# Designing a nanobody against RsfS

The target is the ribosomal silencing factor RsfS from Blochmannia.

Target sequence: MQSDVLKEFIVNVIYNIQGQDIACFDISGKTNITDIMIICTGMSRRHVISISQEILRKSRSLGLQPYGAEGMSIGEWVLVDLGDLVIHVMQKEIRKLYELEKLWN

Starting nanobody, numbered sequentially along the chain: QGQLVESGGGLVQPGGSLRLSCADAGDINRWTIMAWYRQAPGKERELVARILGTGNTDYADFVKGRFTISRDNAKSTLYLQMNSLKPEDTAMYYCARLDLRRPGYLYWGQGTRVTVSA

The predicted pose of the binder on its target:
Amino acid sequence: MQSDVLKEFIVNVIYNIQGQDIACFDISGKTNITDIMIICTGMSRRHVISISQEILRKSRSLGLQPYGAEGMSIGEWVLVDLGDLVIHVMQKEIRKLYELEKLWN
Amino acid sequence: QGQLVESGGGLVQPGGSLRLSCADAGDINRWTIMAWYRQAPGKERELVARILGTGNTDYADFVKGRFTISRDNAKSTLYLQMNSLKPEDTAMYYCARLDLRRPGYLYWGQGTRVTVSA
Repeated sequence: MQSDVLKEFIVNVIYNIQGQDIACFDISGKTNITDIMIICTGMSRRHVISISQEILRKSRSLGLQPYGAEGMSIGEWVLVDLGDLVIHVMQKEIRKLYELEKLWN
Repeated sequence: QGQLVESGGGLVQPGGSLRLSCADAGDINRWTIMAWYRQAPGKERELVARILGTGNTDYADFVKGRFTISRDNAKSTLYLQMNSLKPEDTAMYYCARLDLRRPGYLYWGQGTRVTVSA
């Protein structure tokens, strides 16, 4: 599956579970491994976890093998690693603190 | 992954300079971001500067060329050279390590205090 097609699929998954403030970045020129980073906001710890679980579930239903997820036990910031696509699901205050978007001007 | 240890803080007069160090930063790869944050009394912690594993740097607007972030990979040490210090720079300064593929392991140092006053 081409990375742009996978990106659109994942954006729709996030949208359908009410993920907020979705931002996408093409980072292929910044790394050799991951082409696209998605950042979105969950409205609570539980919502962050739910978005992350839904991304994993929908990805597996496509036949993908996710590399994994980190941060599920806390739910303030979860990374879901799909290989060429990495998704950061963050609570609003955590997203503001780290300002990841500025890395990719 | 080691524990981050900041040093180099202290009392300095306006216009002075300090060099902060952050030891035990661990190995750096292209997913690693090292950063300096600060927190003044009663304020939220705010980004000062960061350096990516690629070497690219990013600075908060209030820095205005006064500070320089750098790294010595052989020593696993992050630096912040602070020049032209102002009373507004008074804060606890923290080193942080962030991995874009392992966000559950954000590492903060305990901080080093910088006081800028006559």

All structures and all gains or losses in binding are computational predictions, untested by experiment.

## Design 1: R50E/R101H

The starting nanobody is the first reference. Its R50, in CDR2, hydrogen-bonds to the backbone of target Y98 and E99 and rests against target L103. Its R101, in CDR3, forms a salt bridge with target D81. Replacing both arginines reduces predicted binding, and no reliable pose emerges. Losing their hydrogen-bond donors and positive charges is a likely cause, though the two effects cannot be separated.

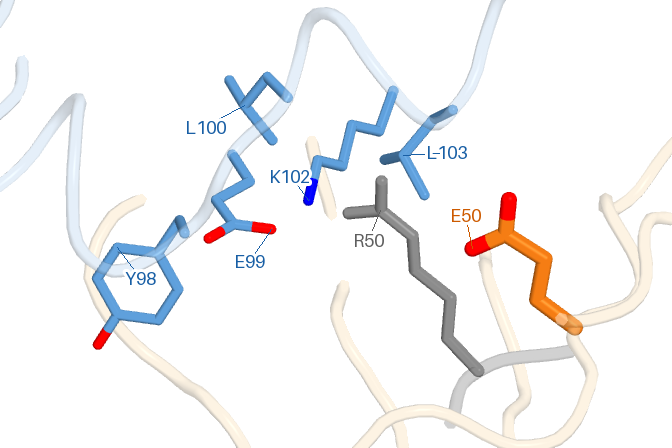
R50E near target Y98, E99 and L103, with the old side chain gray, the new one orange and target residues blue. Here and below, any dashes link polar atoms that lie close in one sampled model; the text follows the consensus of the predictions, so the two can differ.

## Design 2: R101S

Here only binder R101, the partner of target D81, changes. The design ranks lower than the reference and cannot be placed with confidence. Serine is short and neutral, which suggests that the long reach and charge of arginine matter here.

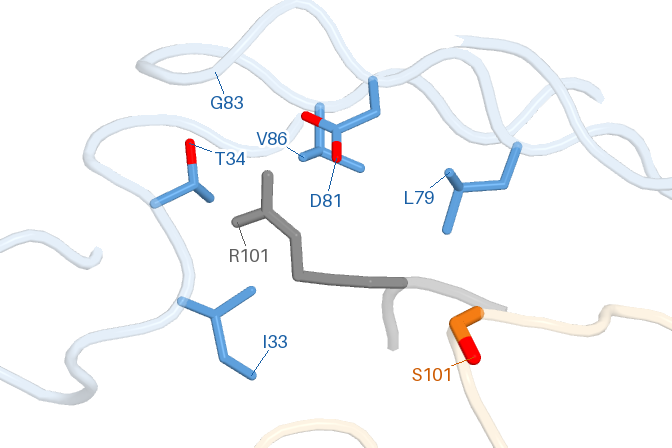
R101S with target L79, D81 and V86.

## Design 3: L98F/Y105R

In CDR3, binder L98 lies against target W77, while binder Y105 has no consistent partner. Predicted binding is essentially unchanged, so the reference stays. F98 meets target Y98 and L100 instead of W77, R105 finds no lasting contact, and binder L100 loses its backbone hydrogen bond to target H88. The gains and losses may cancel.

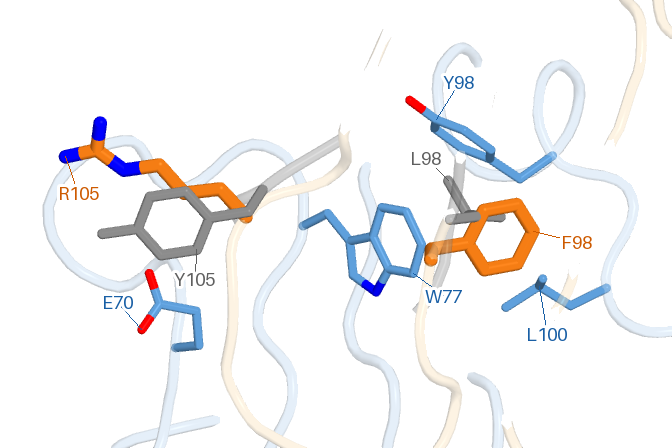
L98F/Y105R with target W77, Y98 and L100.

## Design 4: R101K/L106I

Lysine replaces the arginine paired with target D81, and isoleucine replaces the CDR3 leucine touching target Y98. The result is inferior by the score, with no dependable pose. Lysine keeps the charge but lacks arginine's forked guanidinium group, which may suit a carboxylate better. L106I could also contribute.

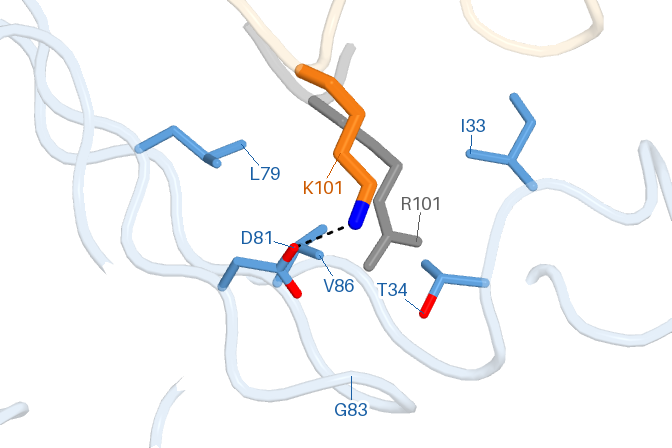
R101K beside target T34, L79 and D81.

## Design 5: D58Y/P103M

Binder D58, in CDR2, only grazes target K102, whereas binder P103, in CDR3, nestles against target E70, W77 and L79. This pair ranks lower, and its placement is uncertain. Proline may hold the loop in a shape that flexible methionine cannot, but either substitution could be responsible.

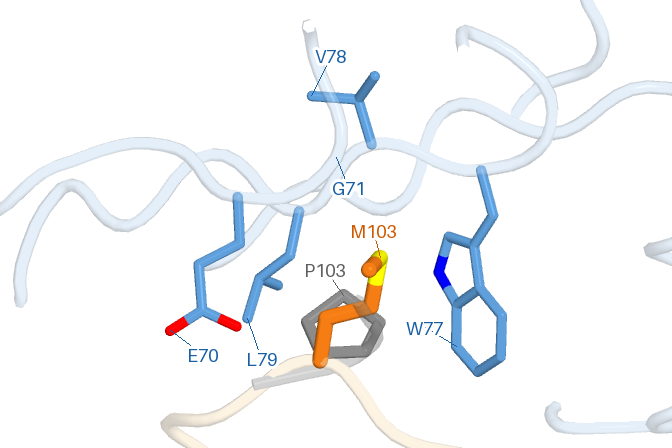
P103M with target E70, W77 and L79.

## Design 6: L98F

Binder L98, next to target W77, now becomes phenylalanine on its own. The design ranks about level with the reference and is not carried forward. F98 keeps the W77 contact and adds target Y98 and L100. The site seems to tolerate a larger hydrophobic group without rewarding it.

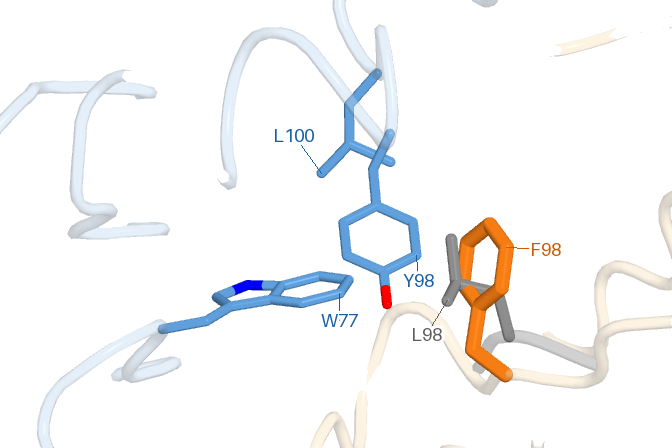
L98F among target W77, Y98 and L100.

## Design 7: D58P/R101K

Proline replaces binder D58, at the edge of target K102, and lysine again replaces the arginine bridging to target D81. Predicted binding is reduced, and the complex has no trustworthy arrangement. Proline might distort CDR2, but every design lacking R101 has ranked lower, consistent with a preference for arginine.

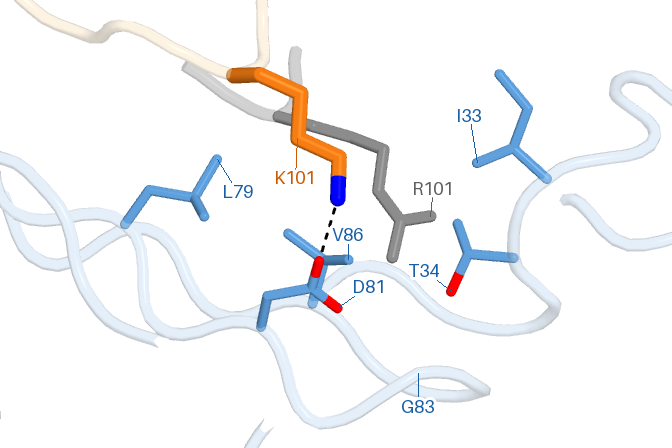
R101K near target D81, G83 and V86.

## Design 8: L100Y

Binder L100, in CDR3, leans on target W104 and hydrogen-bonds through its backbone to target H88. With tyrosine here, the design is inferior by the score. No convincing pose is found; perhaps the bulkier ring and its hydroxyl fit poorly in the space leucine fills.

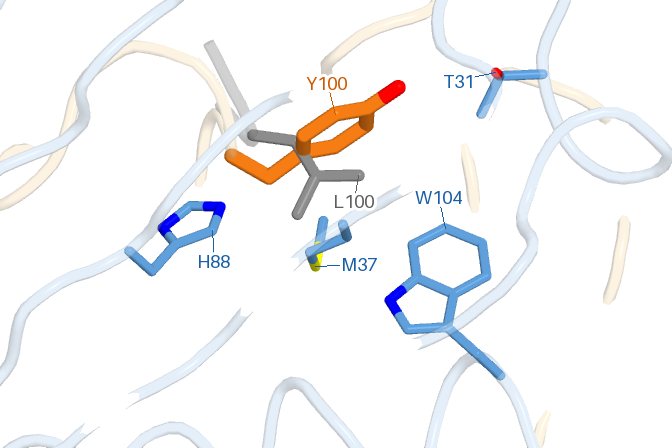
L100Y with target M37, H88 and W104.

## Design 9: R30W/L52I

Binder R30, in CDR1, just brushes target I33, and binder L52, in CDR2, contacts target L103. Predicted binding is improved, and this design becomes the reference.

The nanobody shifts on the target. W30 lies across target I27, T31, T34 and V86, while I52 meets target W104. Binder T54 and D58 settle against target K30 and K102 respectively, and binder N56 hydrogen-bonds to the backbone of target L103. Binder L100 gives up its hydrogen bond to target H88, and binder L106 leaves target Y98. A broad indole plausibly covers this largely nonpolar patch better than arginine does, although neither substitution is tested alone.

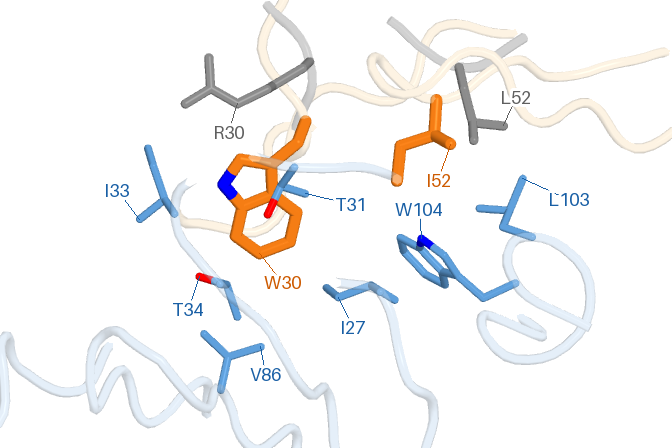
R30W/L52I with target I27, T31, T34, V86, L103 and W104.

## Design 10: Y105R/L106I

Neither binder Y105 nor L106 has a persistent target contact in the new reference. Changing both gives a lower rank and no reliable pose. Direct contacts do not explain this; an effect on the shape of CDR3 is possible.

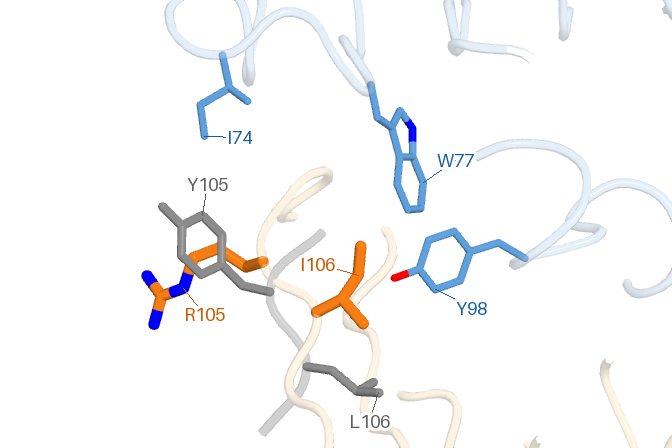
Y105R/L106I with target I74, W77 and Y98.

## Design 11: G53A/L106I

L106I is now paired with a substitution at binder G53, in CDR2, which also lacks a regular target partner. The design is superior by the score, and both substitutions enter the reference.

A53 makes no stable contact, and I106 only skims target Y98. Binder W30 trades target I27 for I33, binder L98 leaves target W77, and the salt bridge from binder R101 to target D81 drops out. These contacts do not account for the gain. Alanine may stiffen CDR2, but its effect is not isolated.

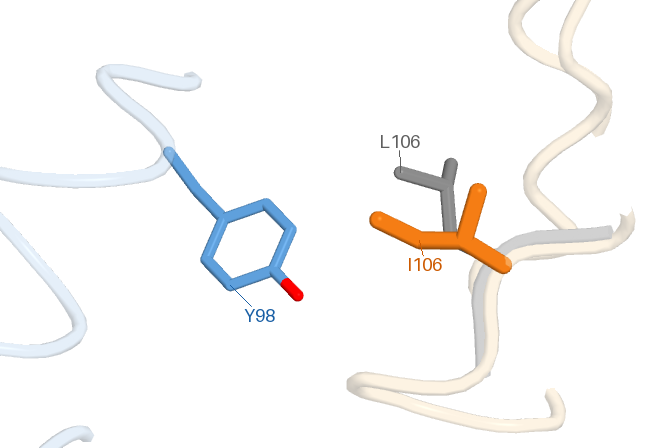
L106I beside target Y98.

## Design 12: T57W/P103Y

Binder T57, in CDR2, makes marginal contact with target L103, and binder P103 sits against target E70 and W77. With large aromatics at both positions, predicted binding is greatly reduced. The pose is unresolved, so crowding and the loss of proline's backbone constraint are only possible explanations.

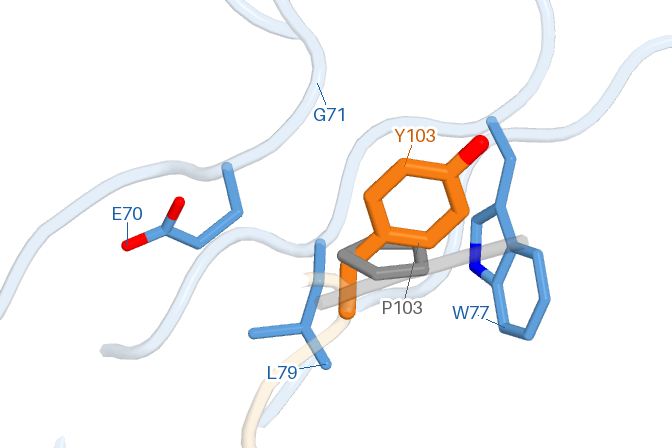
P103Y near target E70, W77 and L79.

## Design 13: N56I/L100S

Binder N56 hydrogen-bonds to the backbone of target L103, and binder L100 is surrounded by target W77, H88, L100 and W104. This design ranks far lower and yields no credible pose. Serine probably leaves that hydrophobic site underfilled, though N56I may share the blame. Together with L100Y, this suggests that leucine is close to the preferred size.

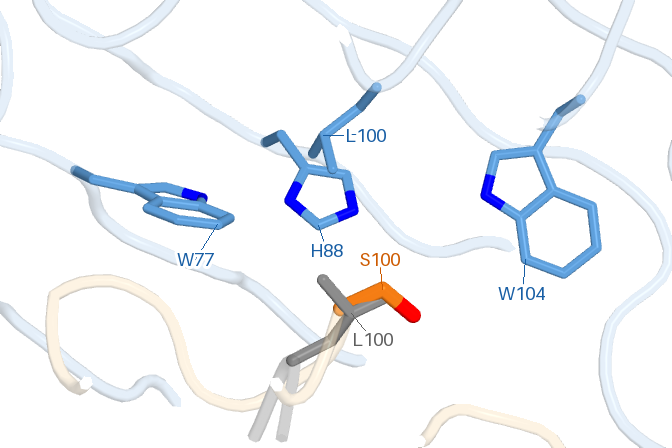
Binder L100S among target W77, H88, L100 and W104.

## Design 14: T54A

Binder T54, in CDR2, rests against target K30. Trimming it to alanine greatly improves predicted binding and gives the next reference.

A54 still contacts target K30. Binder W30 gains target I27, M37 and W104, while binder N56 loses its hydrogen bond to target L103. The benefit belongs to this single substitution, but it may act indirectly: a smaller side chain could let the nanobody seat W30 more fully.

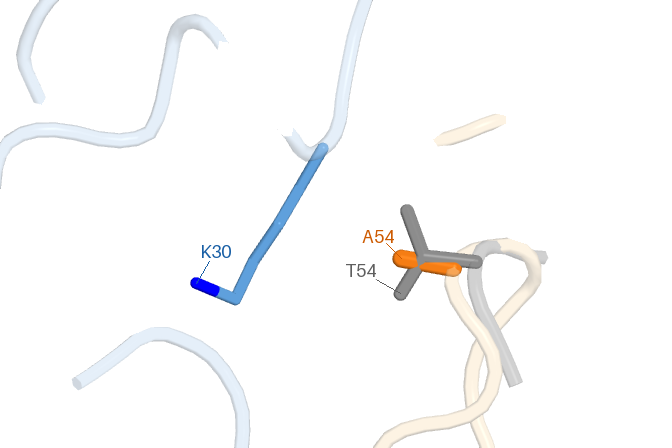
T54A next to target K30.

## Design 15: R102F

Binder R102, in CDR3, has no sustained contact with the target. The phenylalanine variant is inferior by the score. F102 scarcely reaches target E70, binder W30 loses target M37 and W104, and binder N56 parts from target K30. Arginine's charge may be useful near acidic E70, or the substitution may disturb the overall fit.

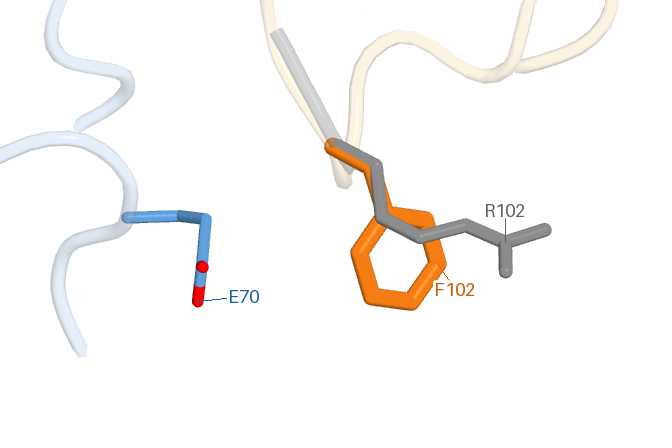
R102F near target E70.

## Design 16: L98R

In the current reference, binder L98 contacts target W77 and Y98. Arginine here sharply reduces predicted binding. R98 retains both neighbors and adds a hydrogen bond to target Y98, while among other shifts binder W30 loses target M37. Since phenylalanine is tolerated in the starting nanobody, the likely cost is burying a charge, which a hydrogen bond need not repay.

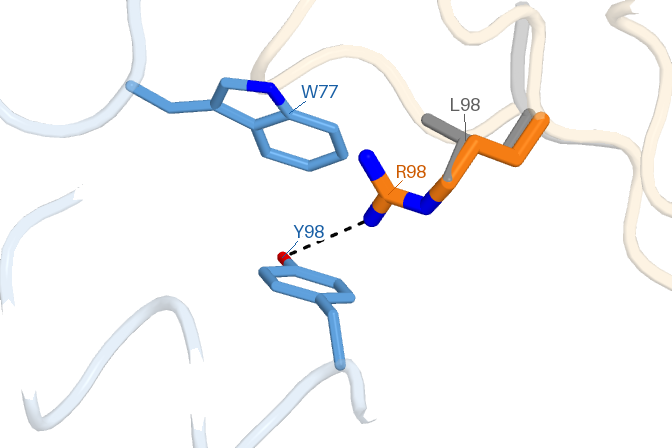
L98R with target W77 and Y98.

## Design 17: D58Q

Binder D58 lies alongside target K102, and glutamine lengthens it and removes its charge. The design ranks far below the reference. Q58 still touches K102 and binder N56 regains its hydrogen bond, but binder W30 loses target M37 and W104. Aspartate's attraction to the lysine may help position the nanobody, even without a modelled salt bridge.

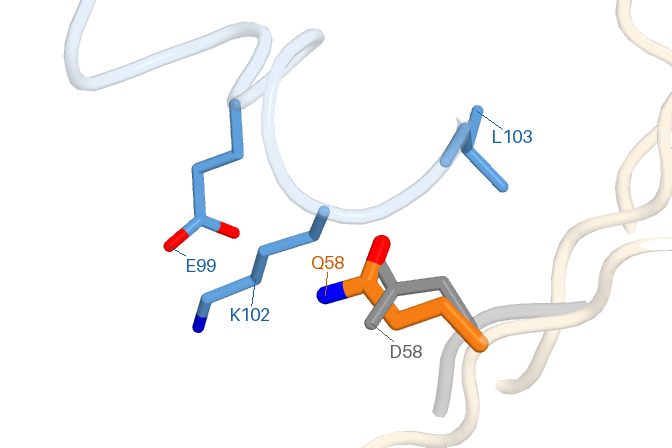
D58Q with target E99, K102 and L103.

## Design 18: R50K/I106M

Binder R50 hydrogen-bonds to the backbone of target Y98 and E99 and contacts target L103, while binder I106 lightly touches target Y98. By the score, this pair is far inferior.

K50 preserves arginine's contacts, and M106 meets target Y98 more fully. However, binder D58 comes close to the like-charged target E99, and binder W30 loses target M37 and W104. These indirect changes may explain the drop, which cannot be assigned to either substitution alone.

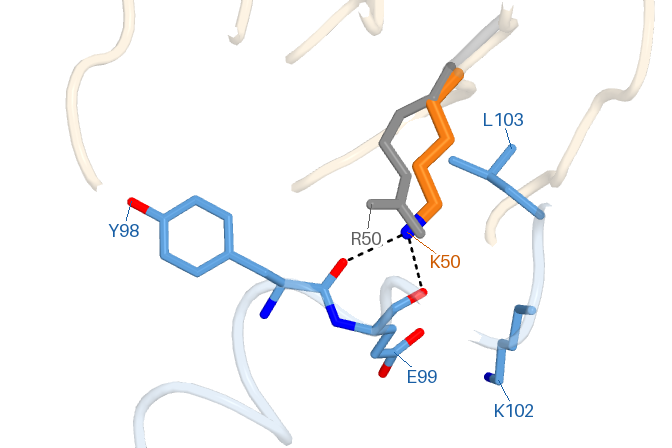
R50K with target Y98, E99 and L103.

## The final design: R30W/L52I/G53A/T54A/L106I

Design 14 is the best overall and ranks far higher than the start. Its interface is confidently predicted and includes the salt bridge from binder R101 to target D81.

Final sequence: QGQLVESGGGLVQPGGSLRLSCADAGDINWWTIMAWYRQAPGKERELVARIIAAGNTDYADFVKGRFTISRDNAKSTLYLQMNSLKPEDTAMYYCARLDLRRPGYIYWGQGTRVTVSA

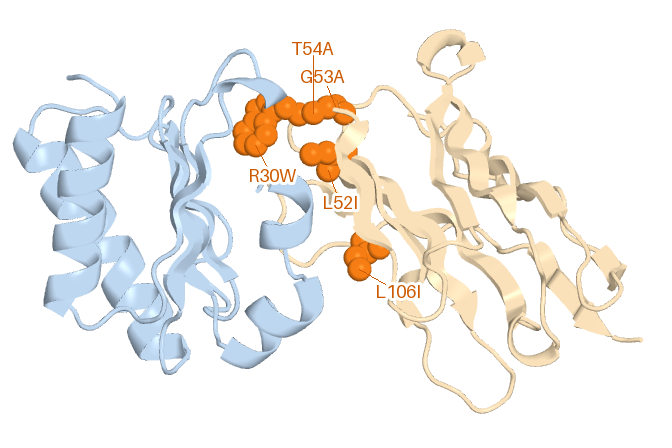
The final complex, with the target pale blue, the binder pale orange and side chains that differ from the start as orange spheres.

## What this target wants from a binder

The predictions favor hydrophobic coverage around target W104. In the best design, a large aromatic at binder position 30 spans target I27, T31, T34, M37, V86 and W104, while aliphatic binder I33 and I52 cover target L103 and W104. Around target W77, the favored binder residues are leucine at 100, an uncharged hydrophobic residue at 98 and probably proline at 103.

Among polar binder residues, the predictions favor arginine at 101 for target D81, aspartate at 58 beside target K102, and probably arginine at 50 for the backbone of target Y98 and E99. Facing target K30, small alanine is preferred to threonine at binder position 54.

They argue against a positive charge at binder position 98, a much larger or smaller residue at 100, phenylalanine at 102, and removing the charge at 58 or 101. They also disfavor changes that loosen the fit of binder W30, even when a hydrogen bond is gained elsewhere.